# Side-chain swaps in a minibinder against a CBS domain-containing protein

The target is a CBS domain-containing protein from Nitrososphaerota.

Target sequence: MAQIRDIMEKNVITIEHNKTALDAARLISEKDVSFLVIMKNDSPVGVLSESDFVKRLAANDKKASAVIISEIMSSKFRWVEPETELEDAIQKMLNNNIRRLVILDDGKLVGVITQTDLTGFLRDKLLVDKTIQNIQKN

Starting binder sequence: DELEEAAEEIVELLDPGDEGYLELLYKLYKIREKAEESDSGEDSKKVEKLIERILEAFEKRMKQ

Predicted structure:
Amino acid sequence: MAQIRDIMEKNVITIEHNKTALDAARLISEKDVSFLVIMKNDSPVGVLSESDFVKRLAANDKKASAVIISEIMSSKFRWVEPETELEDAIQKMLNNNIRRLVILDDGKLVGVITQTDLTGFLRDKLLVDKTIQNIQKN
Amino acid sequence: DELEEAAEEIVELLDPGDEGYLELLYKLYKIREKAEESDSGEDSKKVEKLIERILEAFEKRMKQ
Repeated sequence: MAQIRDIMEKNVITIEHNKTALDAARLISEKDVSFLVIMKNDSPVGVLSESDFVKRLAANDKKASAVIISEIMSSKFRWVEPETELEDAIQKMLNNNIRRLVILDDGKLVGVITQTDLTGFLRDKLLVDKTIQNIQKN
Repeated sequence: DELEEAAEEIVELLDPGDEGYLELLYKLYKIREKAEESDSGEDSKKVEKLIERILEAFEKRMKQ
């Protein structure tokens, strides 16, 4: 039985809530990620996805350098604990039509996982324990 | 015949799109787990072939 801690991405790309949308866009591009976890000091306070830029920045013809992240972020993000079972996390995504989960351990940010991460993990398991990836873990 | 019932359930879940893909993969994973709990190596091989066929067919449908 796999837990989310076993498959989550622990290298979470974050940015402070009071930086600009331009800073966020550059960080997304540099790190090649689809979303950021938005921090206020040590507290996660939101997420910012590529679709947030489309809906709340570009669609409103706003200049990225003039908009603060907290103005366009999603402050109501879904999260689970690291000991959450894989099945429960998948069901939470499917039942709530969400593509990303933040992993919090007693309120602390410890990871993230996307729908793409889950499909990749499951497909890998289905193709008879293909083990190409296990060589690179050291 | 528990394995056939599970396969029929999977066929009924052939919805297009990304959410359908995650759900299909999860259902196939559960079917494989159930087959591995069986002591029948023959049934496990049949289930693996079925999983590959279903997955192949669904992924082709996603490409249109």

All structures and binding effects described here come from computation, not from measurement.

Variant 1 is K34F, on the binder's second helix, where K34 has no steady contact with the target. The predicted annotation for K34F is affinity-neutral. F34 finds no partner either, which probably explains the indifference. The starting design stays.

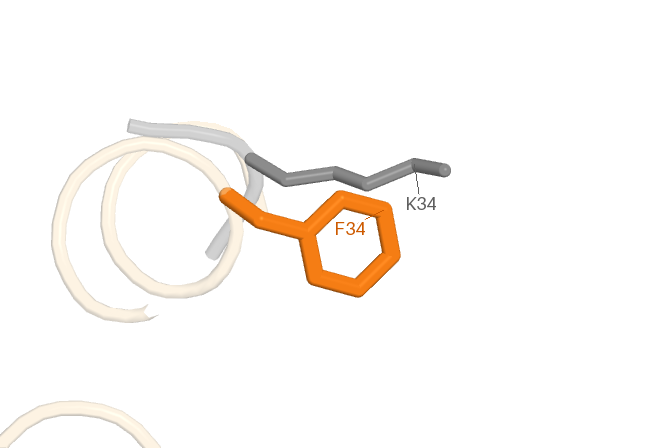
K34F, with the old side chain in gray and the new one in orange; target residues, blue in these close-ups, are too distant to be drawn here. In every panel, a dashed line is a polar contact in that particular model; a bond that most other predictions lack is treated as absent in the text.

Variant 2 is E19D+Y26N+L28A+I51M. Binder E19 only grazes the target, Y26 lies against target E87 and I90, and both L28 and I51 touch target L126. I'd call this set a loser for predicted binding. It has no reliable placement on the target, so its new contacts are unknown. Shrinking Y26 and L28 plausibly removes useful hydrophobic surface, and the set is dropped.

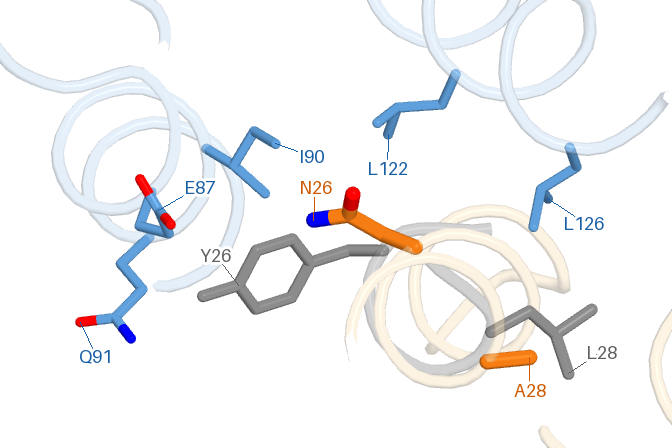
Y26N+L28A laid onto the earlier design's pose, with target E87, I90, Q91, L122 and L126.

Variant 3 is L22T+Y26N+R32F+E52M. Binder L22 sits among target I90, L94, Q115, L118 and T119, beside Y26. R32 rests on target L126 and hydrogen-bonds to the backbone of K125 and L126, while E52 is free. One would expect this variant to bind much more weakly than the starting design. No dependable pose emerges. Smaller polar residues at 22 and 26 likely suit this greasy surface poorly, and phenylalanine cannot make arginine's hydrogen bonds. It is discarded.

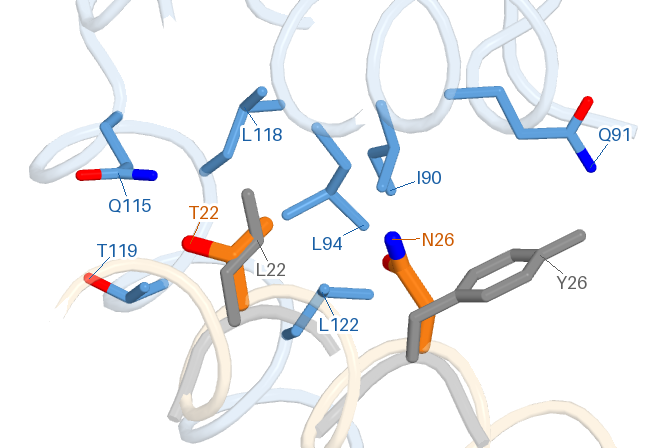
L22T+Y26N laid onto the earlier design's pose, with target I90, Q91, L94, Q115, L118, T119 and L122.

Variant 4 is E33M. On the binder's second helix, E33 lies close to another negative charge, target E87. With E33M, modelled binding comes out stronger than for the starting design. M33 makes no steady contact, so the gain probably comes from removing repulsion. This becomes the best design so far.

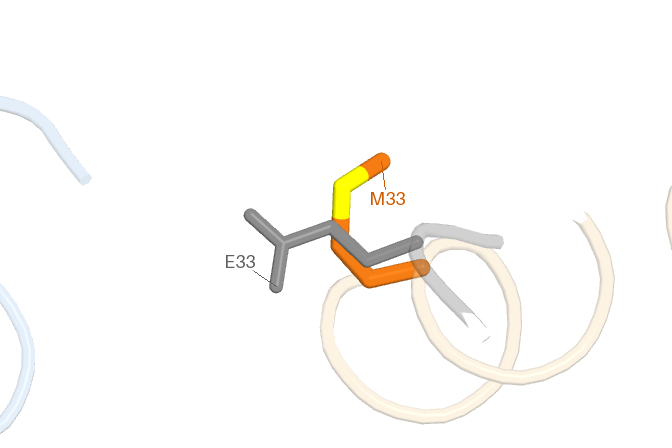
E33M, with no target residue near enough to be drawn.

Variant 5 is G41K+E48H+E52V+A57I, all on the binder's third helix. Of the old residues only E52 now engages the target, through a salt bridge with K130. Under these swaps, predicted affinity moves upward. H48 settles against target L127 and D129, V52 brushes L127, and binder R32 gains a hydrogen bond to the backbone of target V128. K41 and I57 make no steady contact. Removing acidic residues near target D129 may outweigh the lost salt bridge, though no swap is tested alone. All four are carried forward.

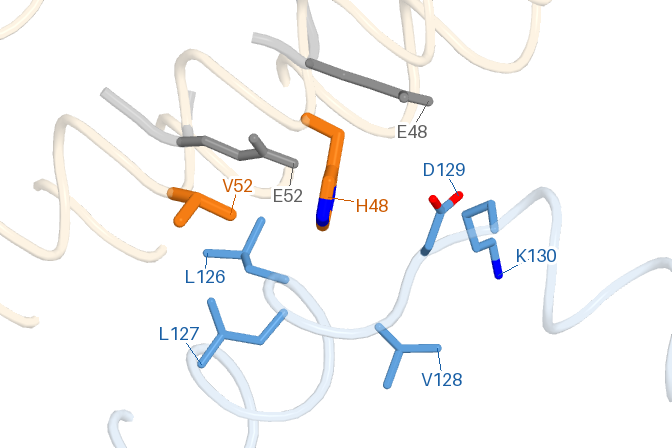
E48H+E52V, with target L126, L127, V128, D129 and K130.

Variant 6 is L22M+Y26W+Y29F+R32V, along the binder's second helix. L22 fills the patch around target I90 and L94, Y26 hydrogen-bonds to E87, Y29 leans on L122 and K125, and R32 bonds to the backbone of L126 and V128. The predicted annotation is strongly affinity-reducing. The model cannot place this binder with confidence. Valine gives up the hydrogen bonds of R32, and the other swaps may disturb the fit despite their similar chemistry. None is kept.

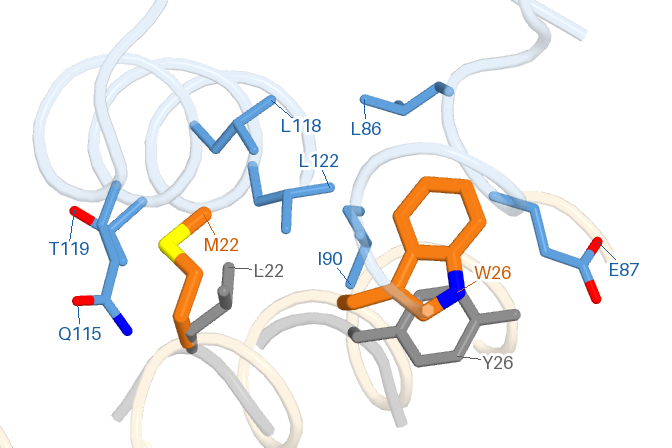
L22M+Y26W laid onto the earlier design's pose, with target L86, E87, I90, Q115, L118, T119 and L122.

Variant 7 is D18E+E36I. Binder D18 makes a backbone hydrogen bond with target Q115, and E36 forms a salt bridge with target K130. I'd call the pair neutral for predicted binding. Neither new residue holds a contact. Binder H48 leaves target L127 and picks up a hydrogen bond to the L126 backbone, while R32 loses its own. These polar contacts at the rim seem dispensable or easily offset. The best design so far is unchanged.

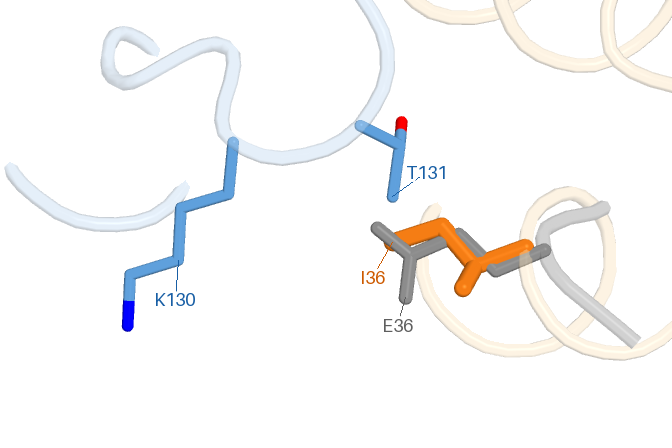
E36I, with target K130 and T131.

Variant 8 is L22A+R32H+E36R+E59D. Binder L22 occupies the hydrophobic patch, R32 holds the target backbone, and E36 and E59 form salt bridges with target K130 and R123, respectively. One would expect this variant to bind far more weakly than the best design so far. Its pose is uncertain. Alanine would leave a gap, H32 and D59 may be too short to reach their partners, and R36 would face a like charge. The set is dropped.

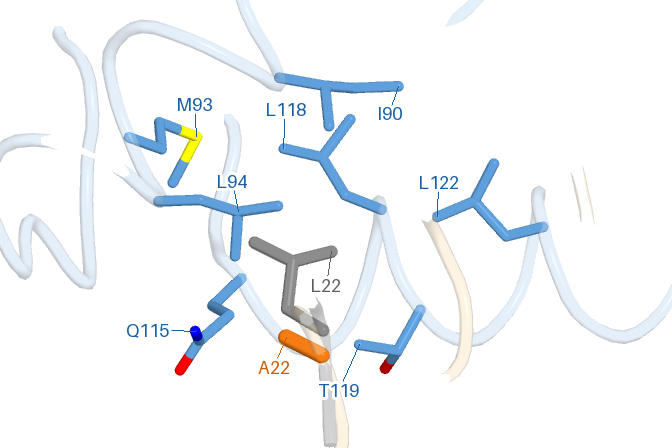
L22A, with target I90, M93, L94, Q115, L118, T119 and L122.

Variant 9 is Y21F+L22M+E23K+L55F. Binder Y21 touches target T119, L22 sits in its patch, E23 rests on target L94, and L55 meets target L126. With these swaps, computed binding comes out much weaker than for the best design so far. There is no trustworthy pose to explain the loss. L22M is shared with variant 6, which makes flexible methionine a suspect, but it is never tested alone. Nothing is retained.

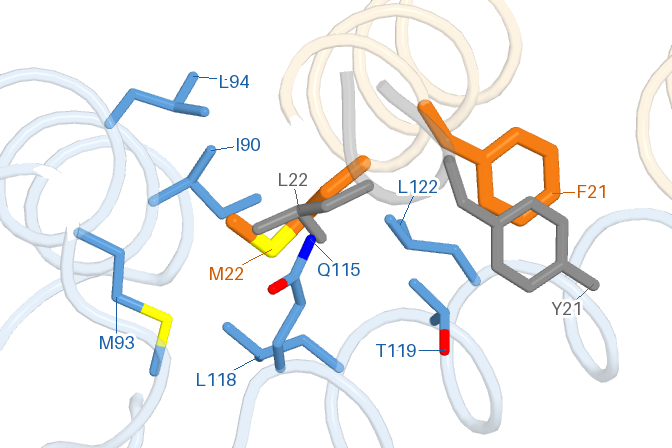
L22M+Y21F, with target I90, M93, L94, Q115, L118, T119 and L122.

Variant 10 is E23R+S44I+K45L. Binder E23 touches target L94, while S44 and K45, on the third helix, have no steady partners. Under these swaps, predicted affinity rises. R23 keeps the L94 contact, I44 and L45 both reach target I135, and L45 also meets Q136. Binder R32 adds target I132 but loses its V128 bond, and E36 now lies near the like-charged D129. A new hydrophobic patch against the target's last helix is a likely source of the gain, though R23 may contribute. All three swaps join the best design so far.

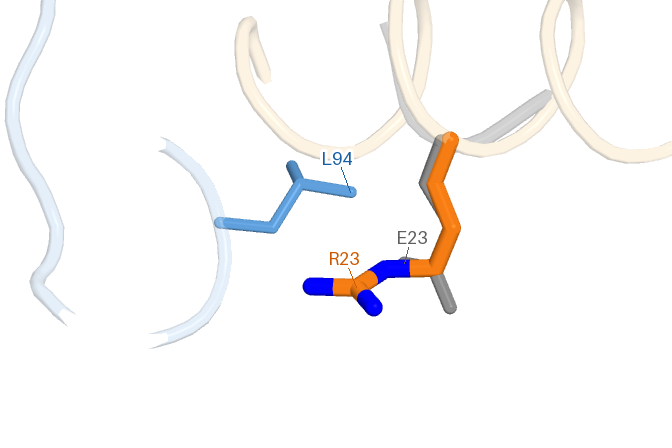
E23R, with target L94.

Variant 11 is L22N+Y29Q. Binder L22 still fills the patch around target I90 and L118, and Y29 lies against target M1, L122 and K125. The predicted annotation is sharply affinity-reducing. No convincing pose is found. Both swaps put polar amides on largely nonpolar surface, where burial probably costs more than it returns. The pair is discarded.

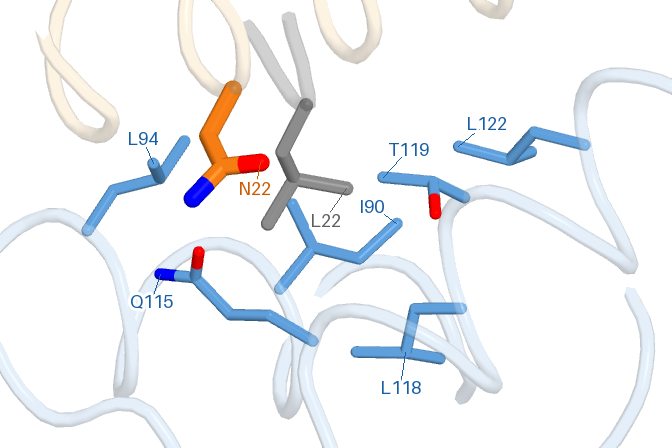
L22N laid onto the earlier design's pose, with target I90, L94, Q115, L118, T119 and L122.

Variant 12 is E19S+R23K+H48E. Binder E19 and R23 both touch target L94, and H48 now rests on target I132. I'd call this set a loser for modelled binding. S19 hydrogen-bonds to target Q115 and K23 keeps L94, but E48 sits against T131 instead of I132. Binder R32 also loses I132, and K41 loses target I135. Restoring an acid at 48 may loosen the hold on the target's last helix, although the other swaps could share the blame. The set is not kept.

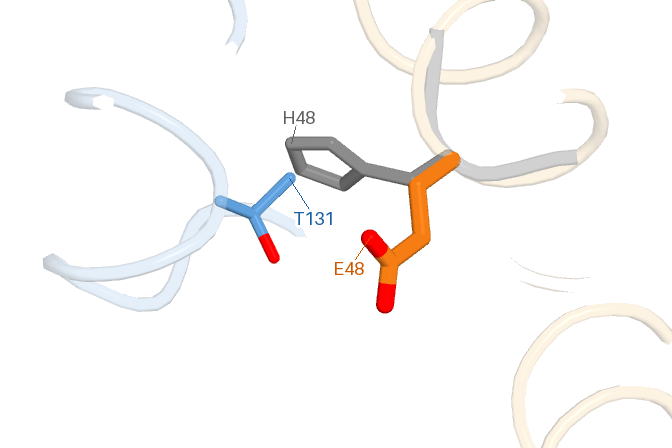
H48E, with the old binder laid onto the new pose and target T131 drawn.

Variant 13 is E19K+Y26F. Binder E19 touches target L94, while Y26 covers target E87 and I90 and hydrogen-bonds to E87. One would expect this variant to bind about as tightly as the best design so far. K19 only skims the target, and F26 keeps the packing without the hydrogen bond. Binder R32 gains a salt bridge with target D129. The ring at 26 seems to matter more than its hydroxyl, unless other changes mask a loss. Neither swap is adopted.

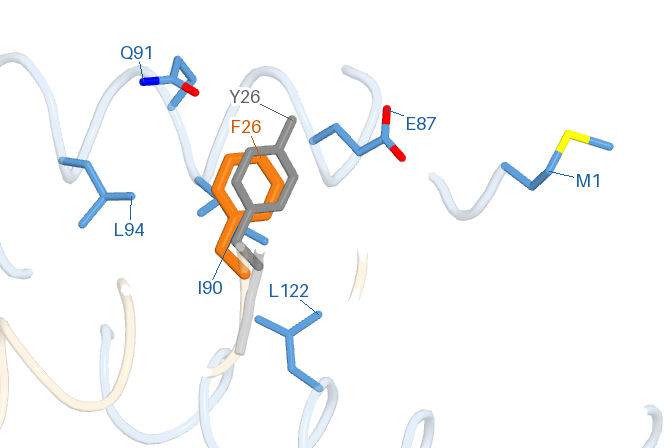
Y26F, with target M1, E87, I90, Q91, L94 and L122.

Variant 14 is Y29H+V52E. Binder Y29 contacts target M1, L122 and K125, and V52 sits on target L127. With this pair, predicted binding comes out far weaker than for the best design so far. H29 keeps M1 and K125 but misses L122, and E52 has no steady contact. Losing the packing against both leucines likely costs more than a new salt bridge from binder R32 to target D129 can repay. The pair is dropped.

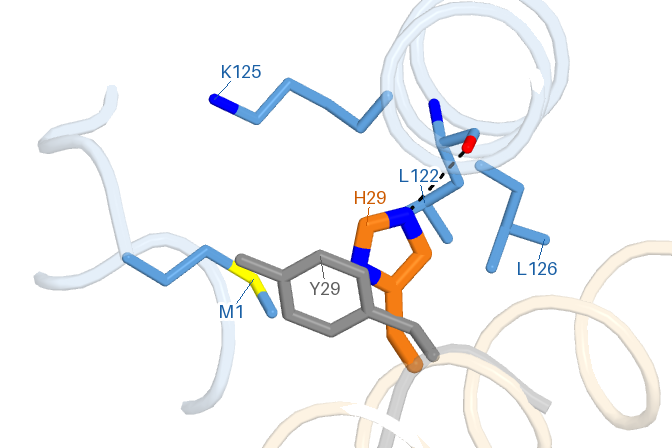
Y29H, with target M1, L122, K125 and L126.

Variant 15 is L13G+L22F. L13, on the binder's first helix, has no steady target contact, and L22 sits among target I90, L94, Q115, L118 and T119. Under these swaps, computed affinity moves upward. G13 makes no contact, while F22 keeps the leucine's partners and extends to target L122. Binder E19 and Y21 gain hydrogen bonds to target Q115 and R123, respectively. The ring probably fills the patch more completely, though an indirect effect of G13 cannot be excluded. Both swaps are carried forward.

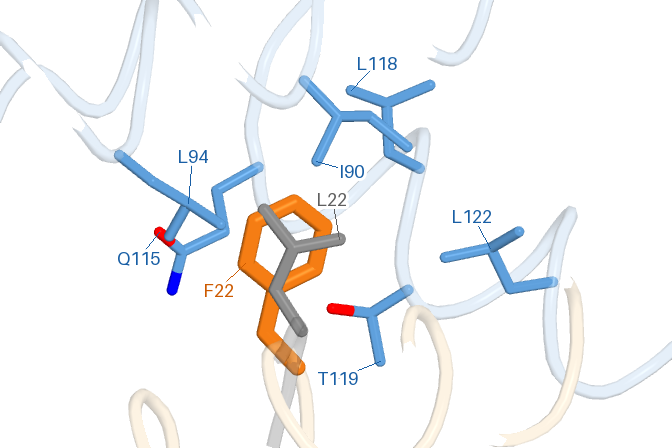
L22F, with target I90, L94, Q115, L118, T119 and L122.

Variant 16 is L14I+F22L+R32F. Binder L14 is in a loop with no steady contact, and F22 fills the hydrophobic patch. R32 touches target L126 and I132, bonds to the L126 backbone and pairs with D129. The predicted annotation is strongly affinity-reducing. I14 stays free, L22 falls short of target L118 and L122, and F32 keeps the packing but neither polar bond. Binder E19 also loses its hydrogen bond to target Q115. Poorer filling and the lost polar anchor probably both count, and the set is discarded.

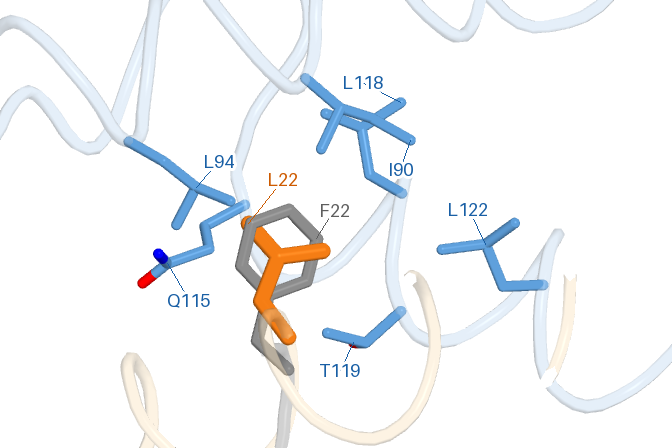
F22L, with target I90, L94, Q115, L118, T119 and L122.

The best design overall is variant 15, which carries L13G+L22F+E23R+E33M+G41K+S44I+K45L+E48H+E52V+A57I. It is predicted to bind far better than the start, with a confidently modelled interface.

Final binder sequence: DELEEAAEEIVEGLDPGDEGYFRLLYKLYKIRMKAEESDSKEDILKVHKLIVRILEIFEKRMKQ

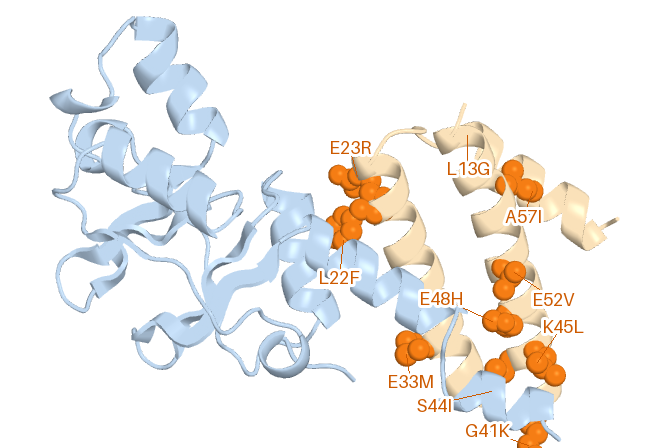
The whole final complex, with the target in pale blue, the binder in pale orange and the side chains that differ from the start as orange spheres.

The predictions favor a hydrophobic core on the binder's second helix: phenylalanine at 22 for the patch spanning target I90, L94, L118 and L122, an aromatic ring at 26 over I90, and tyrosine at 29 against L122 and K125. Binder L25 supports this core, while L28 and I51 cover target L126. Around it, the predictions favor arginine at 32 for the target's L126 backbone and D129, and the best design keeps binder Y21 and E59 bonded to target R123. On the third helix, they favor nonpolar residues at 44 and 45 against target I135, with H48 against I132.

They disfavor an acid at binder position 33 near target E87 and, less certainly, acids at 48 and 52. Small or polar residues at 22 and 26, methionine at 22, and replacements for Y29 or R32 appear only in variants predicted to bind more weakly, though always alongside other swaps.